# Reading a Protein Interface One Mutation at a Time

The target is a DUF985 domain-containing protein from Opitutae. The site studied here poses a mixed chemical problem. Its greasy, aromatic surface includes Phe149, Phe151, Phe154 and Trp156, with Pro34 and Pro36 nearby. Charged residues sit among them: Glu37, Glu150, Glu152 and Asp155 are acidic, while Arg43 is basic. A binder must cover the greasy parts without leaving the charged and polar groups poorly matched.

Target sequence: MLWEQEVESSNLSVPTIFSSVTAEEVRDKLGLEPHPEGGWFRRTYQSEECLHLERGTRFAGTSIYYLLSGEENSVLHCLKSDEIFYYHLGCGLTLHLFDEVGYAKKSLGPDLFNGEEQQIIIEAGTTFAAEPSSRSSWCLISCSVCPGFEFEDFDWGDTHNLIMRFPEHEGLLDRLSKEPHHENS

The binder is a 66-residue minibinder made of three helices. Helix 1 supplies much of the contact surface, helix 2 reaches the prolines, and helix 3 leads into a short C-terminal tail.

Starting binder sequence: MSEELERRARKLLAFLAFLVKYTRGNPSLRRKFEEMYEEFLELYERGEATEEAIERMAERLRKYLH

Modelled complex:
């Protein structure tokens, strides 16, 4: 019998759990909640161990799931702790990093052999932002912060200074930065 | 209030104000942050931004951030 003689390429596909899965379905499956900048997240880990730092007491580490889709991005910001991004599902994530050395672009994603990393470490003091690599898709990641995140550790990026230092990236910096407007509050 | 506690309270207010501004495109989430900002501002203005009050607000913020 000739059961193996032809696999119809048009009728067979490698199963991909992402080809029909929507961001809404991922959000609902994981119990994610709205993130301030758009997208969805949930804190999944907060250590019971604490560290006594000069800047105050912190949990040893914290972690979240984070889901970004379409034109959502994290804003330009800087943390006083290291942050580690872990790729999980979906399209890739593009990270834009700015420090005293210069601008760097890194790709978080599944394609290990074509320039993507599945884990990216952002050292404390680095100003960065991230966005989905495809505007028509979504990216599910985790972020871990060590020592753990507290509101005192967060600063939004100095966009004016960055534009002065990197005028060739002004368009990018404007898009990634949702600069505070001067509001009396 | 100590100078350090005052600094922490002001940082918290600035952070809450940032979250309100940053969520202008999401009215439901913006309203939540507006309420948190107004609540903590009232405590701060009454001199009641204690260590415990700051920690209570920080705990609420953790579910929205890293």
């Amino acid at each position: 019998m000739l059961w193996e003689q032809e696999v119809e390429s048009s009728n067979l596909s490698v199963p991909t759990i992402f080809s029909s899965v929507t961001a809404e379905e991922v959000r609902d499956k994981l119990g994610l909640e709205p993130h301030p900048e758009g997208g969805w997240f949930r804190r999944t880990y907060q250590s019971e161990e604490c560290l006594h730092l000069e800047r105050g007491t912190r949990f040893a580490g914290t972690s979240i799931y984070y889901l970004l889709s379409g034109e959502e991005n994290s804003v330009l910001h800087c943390l006083k702790s290291d942050e580690i991004f872990y790729y999980h599902l979906g399209c890739g994530l593009t990270l834009h990093l700015f420090d005293e050395v210069g601008y760097a672009k890194k790709s978080l994603g599944p394609d290990l052999f074509n320039g993507e990393e599945q884990q990216i470490i952002i050292e404390a003091g680095t100003t960065f932002a991230a966005e989905p690599s495809s505007r028509s898709s979504w990216c599910l990641i985790s972020c871990s912060v060590c020592p753990g995140f507290e509101f005192e550790d967060f600063d939004w990026g100095d966009t004016h200074n960055l534009i002065m230092r990197f005028p060739e990236h002004e368009g990018l910096l404007d898009r990634l930065s949702k600069e505070p407007h001067h509001e009396n509050s | 209030m100590s100078e350090e506690l005052e600094r922490r309270a002001r940082k918290l207010l600035a952070f809450l104000a940032f979250l309100v501004k940053y969520t202008r495109g999401n009215p439901s989430l913006r309203r939540k942050f507006e309420e948190m900002y107004e609540e903590f501002l009232e405590l701060y203005e009454r001199g009641e931004a204690t260590e415990e009050a700051i920690e209570r607000m920080a705990e609420r913020l953790r579910k929205y951030l890293h």

Structures and outcomes alike are computed, not measured, so experiments could tell a different story. Each candidate carries one new mutation and is compared with the reference, the best design so far. The first reference is the starting binder.

## 1. Leucine 12 to isoleucine

Leu12 of the binder sits in helix 1, where it rests against the target's Phe151. The mutation keeps the side chain greasy and about the same size, but moves its branch point.

The candidate is inferior by the score, so the reference stays. The model does not settle on a placement for Ile12. Since greasiness and size hardly change, the shape of the side chain may matter here, though the contacts alone cannot prove it.

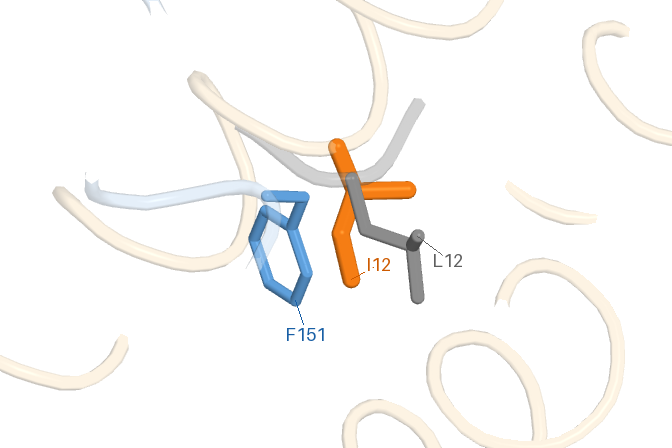
Leucine 12 to isoleucine, with the old side chain in gray, the new one in orange and the target's Phe151 in blue. The close-ups each come from a single predicted structure, whose polar contacts are dashed; the text goes by what most predictions agree on, which may be fewer bonds.

## 2. Tyrosine 22 to arginine

Tyr22, near the end of helix 1, lies against the target's Pro36, Glu37 and Val75. The mutation replaces an aromatic ring with a long, positively charged chain.

This candidate is predicted to strengthen binding and becomes the new reference, carrying Arg22. The arginine side chain hydrogen-bonds to the backbone of Pro36 and Glu37, and still touches Glu37 and Val75. Its positive charge probably suits the acidic Glu37. Small contacts also appear at the binder's tail, so the gain may not be entirely local.

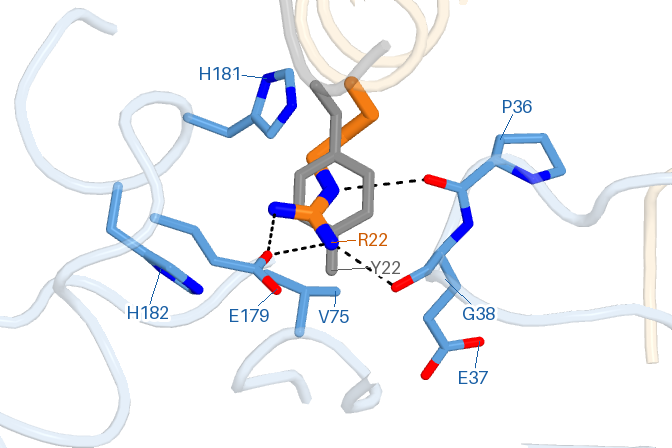
Tyrosine 22 to arginine, shown with the target's Pro36, Glu37 and Val75.

## 3. Arginine 24 to glutamine

Arg24 is in the loop after helix 1. It hydrogen-bonds to the target's His181 and lies against it. Glutamine is shorter and uncharged, but can still form hydrogen bonds.

The two designs come out level, and the reference is kept. Gln24 makes no steady contact with the target. Losing the His181 contact at so little cost suggests that it contributes little to the predicted binding.

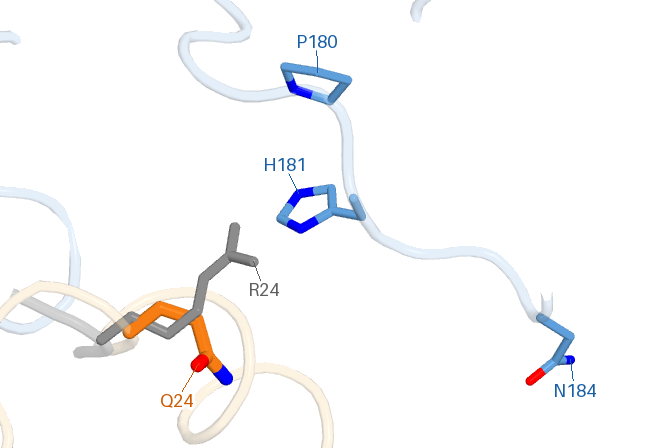
Arginine 24 to glutamine, shown with the target's Pro180, His181 and Asn184.

## 4. Phenylalanine 18 to isoleucine

Phe18, in helix 1, is wedged against two aromatic target residues, Phe154 and Trp156. Isoleucine is also greasy, but smaller and without a ring.

The mutation is predicted to weaken binding, and Phe18 remains in the reference. Ile18 keeps Trp156 but loses Phe154. Neighboring binder residues Phe15, Leu19 and Arg22 now reach Trp156, while Arg22 gives up its hydrogen bonds to the target backbone. A likely reason is that the smaller side chain fills less of this aromatic patch.

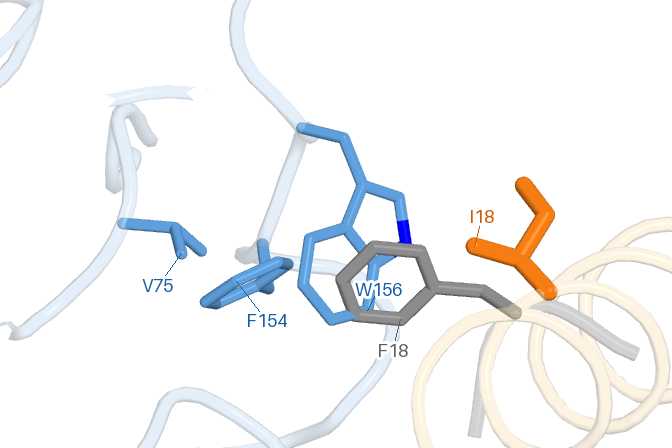
Phenylalanine 18 to isoleucine, shown with the target's Val75, Phe154 and Trp156.

## 5. Leucine 65 to tryptophan

Leu65 belongs to the C-terminal tail and touches the target's Phe149 and Glu150. Tryptophan offers a much larger aromatic surface.

By the score there is little to separate the candidate from the reference, which does not change. Trp65 spreads across His35, Pro36, Glu37, Phe149 and Phe154, and its backbone hydrogen-bonds to Arg43. Meanwhile, Arg22 loses a hydrogen bond to Pro36, and His66 loses contacts with His35 and Thr62. The losses may offset the gains: more contact need not mean a better score.

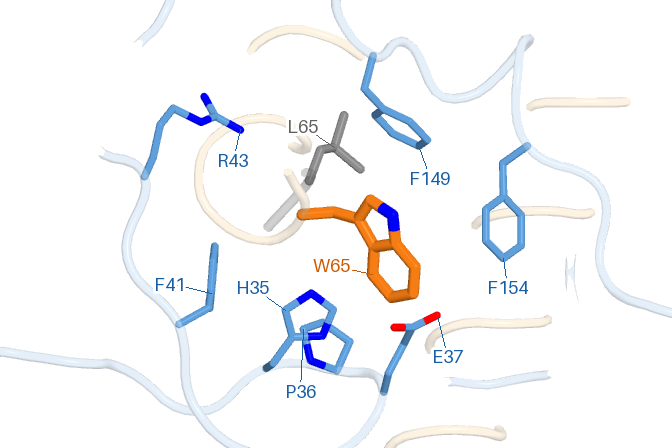
Leucine 65 to tryptophan, shown with the target's His35, Pro36, Glu37, Arg43, Phe149 and Phe154.

## 6. Leucine 29 to methionine

Leu29, in helix 2, sits against the target's Pro34. Methionine is similarly greasy, but longer and more flexible.

The outcome is a near tie, so Leu29 is retained. Met29 still covers Pro34. Elsewhere, Lys21 picks up Glu179 and Arg22 loses its hydrogen bond to Pro36. The simplest reading is that either greasy side chain can serve here.

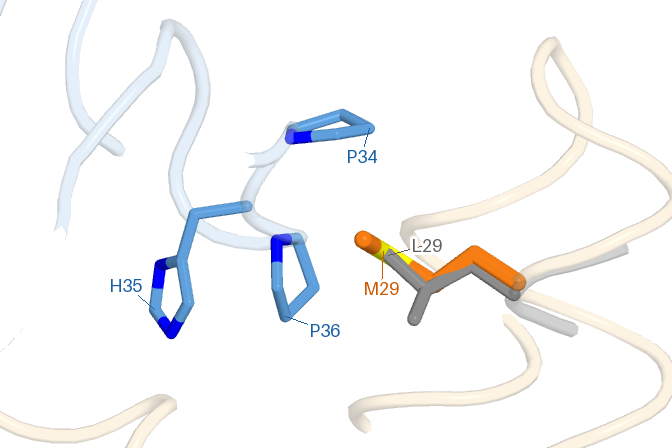
Leucine 29 to methionine, shown with the target's Pro34, His35 and Pro36.

## 7. Leucine 12 to glutamate

This mutation returns to Leu12, the helix 1 residue resting against the target's Phe151. Glutamate replaces its greasy side chain with a negatively charged one.

The candidate is far inferior by the score, and the reference holds. The model finds no reliable position for Glu12. A charged group is probably a poor partner for the greasy face of Phe151, and the target's Glu150 and Glu152 add negative charge nearby in sequence.

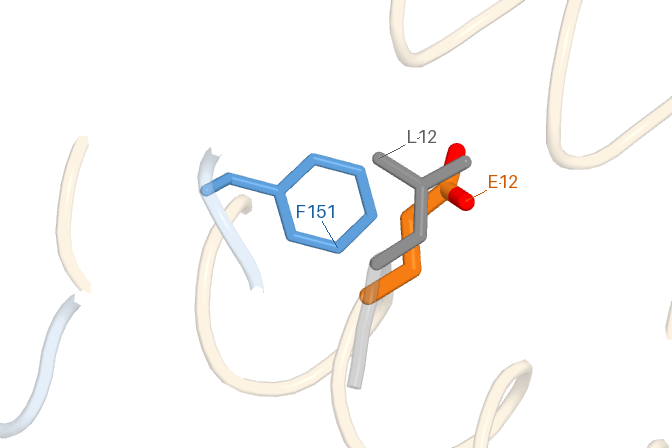
Leucine 12 to glutamate, shown with the target's Phe151.

## 8. Arginine 62 to lysine

Arg62, in helix 3, lies against the target's Phe59 and forms a salt bridge with Glu150. Lysine keeps the positive charge but has a different, smaller end group.

Binding is predicted to weaken, leaving Arg62 in the reference. Lys62 only grazes Arg43, Phe59 and Glu150, and the salt bridge is gone. Positive charge alone therefore seems insufficient; the broader arginine side chain may be better able to meet Phe59 and Glu150 together.

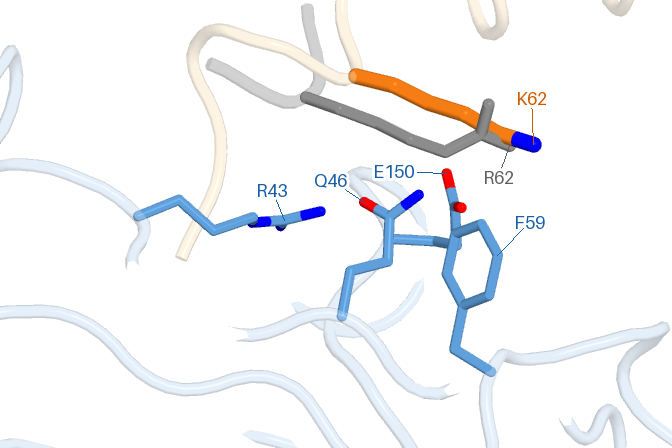
Arginine 62 to lysine, shown with the target's Arg43, Gln46, Phe59 and Glu150.

## 9. Phenylalanine 15 to arginine

Phe15 sits in helix 1 and touches the target's Phe151 and Phe154. The mutation puts a long, charged side chain in place of a greasy ring.

Predicted binding drops sharply, and the reference is unchanged. No dependable placement emerges for Arg15. Although acidic residues lie close by in the target, the likely problem is the loss of a greasy aromatic side chain between two phenylalanines.

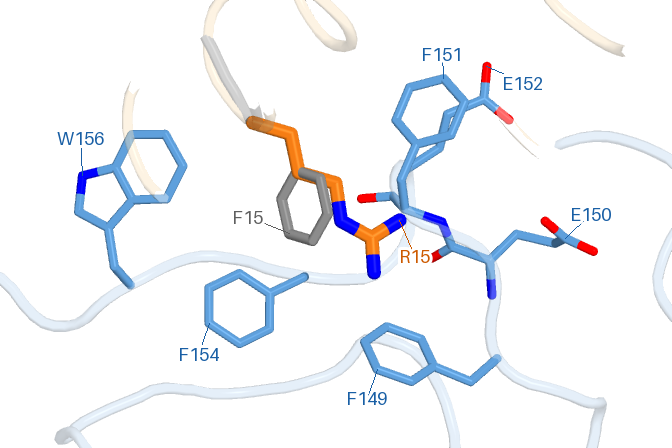
Phenylalanine 15 to arginine, with the variant laid onto the earlier design's pose near the target's Phe151, Phe154 and Trp156.

## 10. Arginine 22 to isoleucine

Position 22 now holds arginine, which hydrogen-bonds to the backbone of the target's Pro36 and Glu37 and touches Glu37 and Val75. Isoleucine is smaller, greasy and uncharged.

The candidate is superior by the score. Ile22 is carried forward in place of Arg22. It lies against Pro36 and Glu37, without the side-chain hydrogen bonds. A compact greasy group may suit Pro36 well enough to outweigh their loss, so neither those bonds nor a positive charge appears essential here.

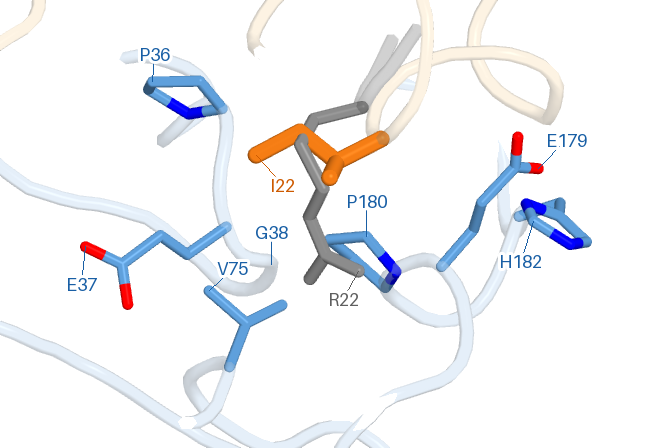
Arginine 22 to isoleucine, shown with the target's Pro36, Glu37 and Val75.

## 11. Leucine 65 to phenylalanine

Leu65, in the tail, touches the target's Phe149 in the current reference. Phenylalanine is larger and aromatic.

The score barely distinguishes the two, and Leu65 stays. Phe65 keeps Phe149 and adds His35 and Pro36, while Arg62 gains a contact with Glu150 and Ile22 loses Glu37. As with tryptophan, a larger ring brings more contact at this position without a clear predicted benefit.

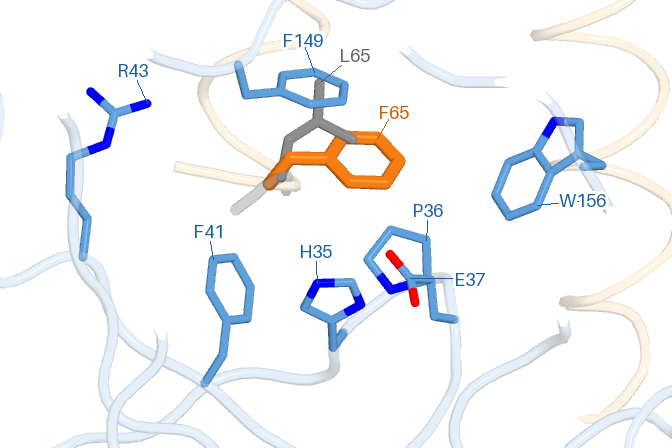
Leucine 65 to phenylalanine, shown with the target's His35, Pro36 and Phe149.

## 12. Isoleucine 22 to histidine

Ile22 lies against the target's Pro36 and Glu37. Histidine introduces a polar ring.

This version is inferior by the score, so Ile22 is kept. His22 leaves Pro36 and Glu37 and rests against Val75 instead. In the tail, His66 gains contact with His35 but loses its backbone hydrogen bond to Arg43. The polar ring is probably a weaker match for this spot than isoleucine's greasy side chain.

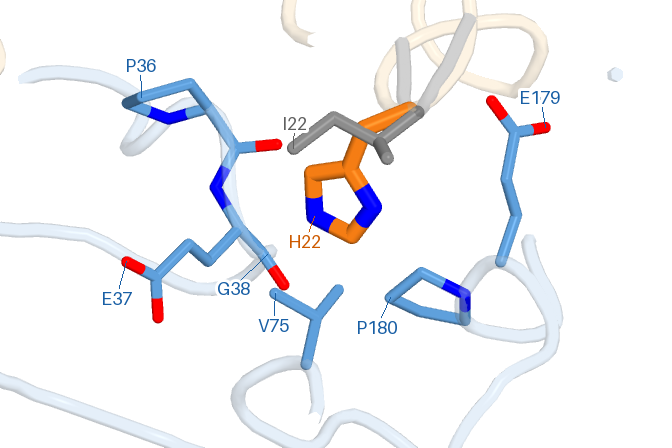
Isoleucine 22 to histidine, shown with the target's Pro36, Glu37 and Val75.

## 13. Leucine 65 to alanine

Leu65 again starts against the target's Phe149. This time the mutation trims the side chain to a single methyl group.

The smaller residue is predicted to strengthen binding, and Ala65 joins Ile22 in the new reference. Ala65 still touches Phe149, and its backbone now hydrogen-bonds to Arg43, a bond previously made by His66. Tyr64 gains a backbone hydrogen bond to His35 and contact with Phe41. Less bulk may let the tail settle better, but the contacts cannot show which change matters most.

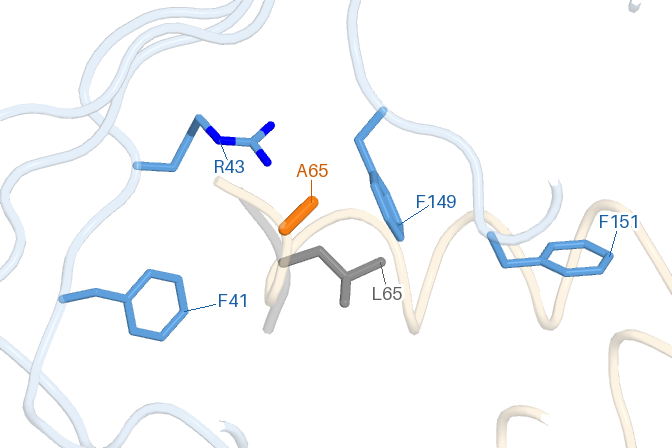
Leucine 65 to alanine, shown with the target's Phe41, Arg43 and Phe149.

## 14. Arginine 24 to lysine

In this reference, Arg24 of the loop rests against the target's Pro180. Lysine preserves the positive charge.

There is no meaningful difference by the score, and Arg24 remains. Lys24 makes only slight contact with Pro180. Together with the glutamine result, this suggests a tolerant position where neither charge nor close contact counts for much.

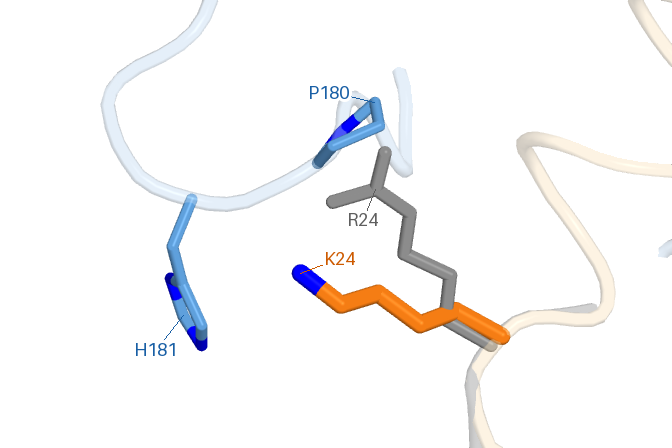
Arginine 24 to lysine, shown with the target's Pro180 and His181.

## 15. Phenylalanine 18 to histidine

Phe18 now touches the target's Val75, Phe154 and Trp156. Histidine keeps a ring, but a smaller and more polar one.

The mutation is predicted to weaken binding severely, and the reference keeps Phe18. His18 retains only Trp156. Ala14 also loses Trp156, and Tyr64 loses His35 and Phe41. A ring by itself is evidently not enough in the model; size and greasiness probably matter too.

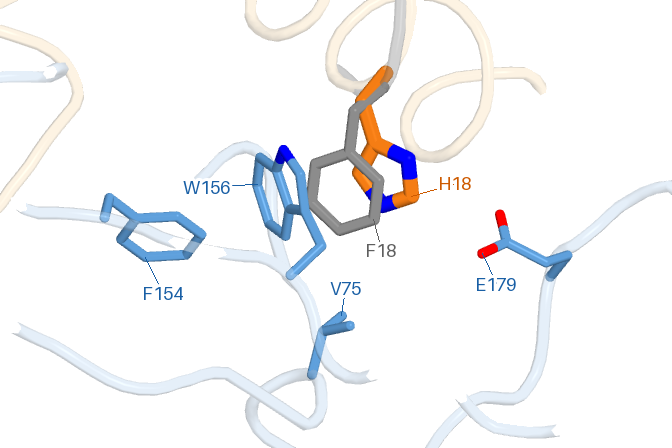
Phenylalanine 18 to histidine, shown with the target's Val75, Phe154 and Trp156.

## 16. Tyrosine 64 to asparagine

Tyr64, at the end of helix 3, lies against the target's Pro36 and Phe41, while its backbone hydrogen-bonds to His35. Asparagine is small and polar.

The candidate is inferior by the score and is not carried forward. Asn64 makes only light contact with Pro34, Pro36 and Phe41. The backbone hydrogen bonds from Arg62 and Ala65 to Arg43 also disappear. Losing the large aromatic side chain likely leaves the proline and phenylalanine poorly covered.

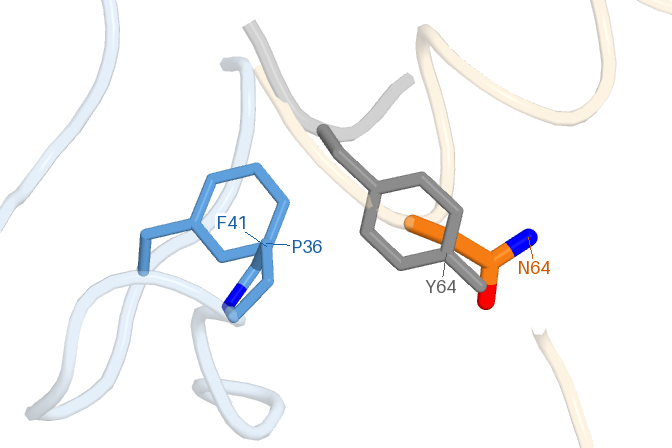
Tyrosine 64 to asparagine, shown with the target's Pro36 and Phe41.

## 17. Threonine 23 to histidine

Thr23, at the end of helix 1, touches the target's Pro36. Histidine is bulkier and carries a ring.

Predicted binding falls by a large margin, so Thr23 stays. Yet His23 still touches Pro36 and even adds a side-chain hydrogen bond to its backbone. The losses lie elsewhere: Ala14 leaves Trp156, Phe18 leaves Val75, and Leu29 leaves Pro34. Extra bulk may disturb the helix's fit, but the local contacts do not explain the result.

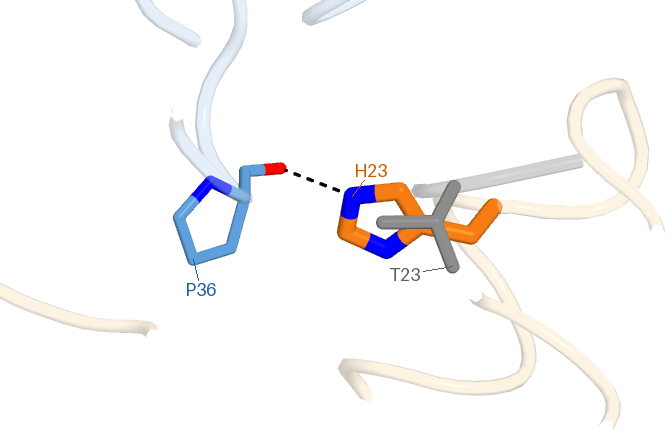
Threonine 23 to histidine, shown with the target's Pro36.

## 18. Lysine 21 to methionine

Lys21, in helix 1, lies against the target's Pro180. Methionine removes the charge but keeps a long chain.

The score is essentially unchanged, and Lys21 remains in the reference. Met21 makes only faint contact with Glu179. The positive charge does not appear important at this edge of the interface.

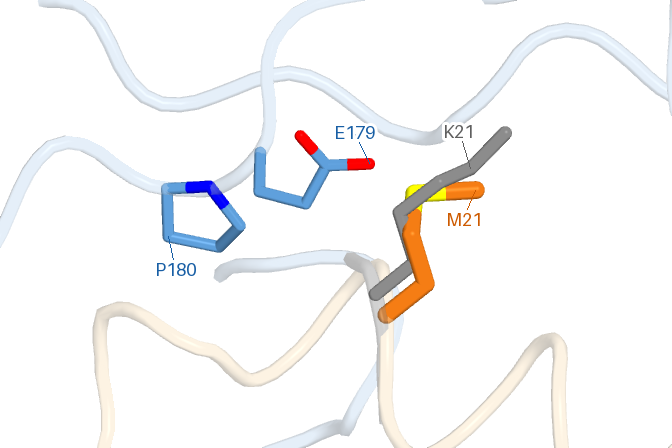
Lysine 21 to methionine, shown with the target's Glu179 and Pro180.

## The final design

The overall best is the reference from candidate 13, which differs from the starting binder at two positions: Ile22 replaces Tyr22, and Ala65 replaces Leu65. It is far superior to the start by the score, and its interface is modelled with confidence.

Final binder sequence: MSEELERRARKLLAFLAFLVKITRGNPSLRRKFEEMYEEFLELYERGEATEEAIERMAERLRKYAH

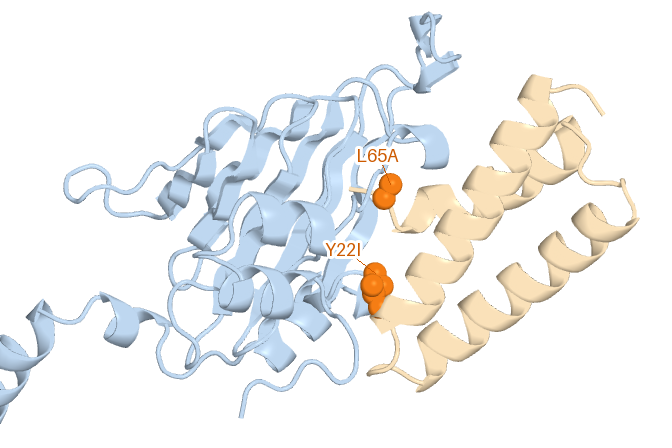
The whole final complex, with the target in pale blue, the binder in pale orange and the side chains that differ from the start as orange spheres.

## What this target wants from a binder

The predictions favor a greasy core along helix 1. Leucine at position 12 faces the target's Phe151, and both isoleucine and glutamate do worse. Phenylalanine at 15 and 18 covers the patch formed by Phe151, Phe154 and Trp156. Avoid arginine at 15, and avoid isoleucine or histidine at 18.

At position 22, the predictions favor isoleucine over arginine, and arginine over tyrosine; histidine also falls short of isoleucine. A compact greasy group beside Pro36 is the best choice tested. Keep threonine at 23, where histidine is costly for reasons that remain unclear.

On helix 3, arginine at 62 is favored over lysine, beside Phe59 and Glu150, and tyrosine at 64 over asparagine, beside Pro36 and Phe41. In the tail, alanine at 65 beats leucine, while phenylalanine and tryptophan merely match leucine, so added bulk brings no predicted gain.

Positions 21, 24 and 29 tolerate the few replacements tried, which leaves them open to further exploration. The broader lesson is to match the character of each patch, not simply to collect contacts.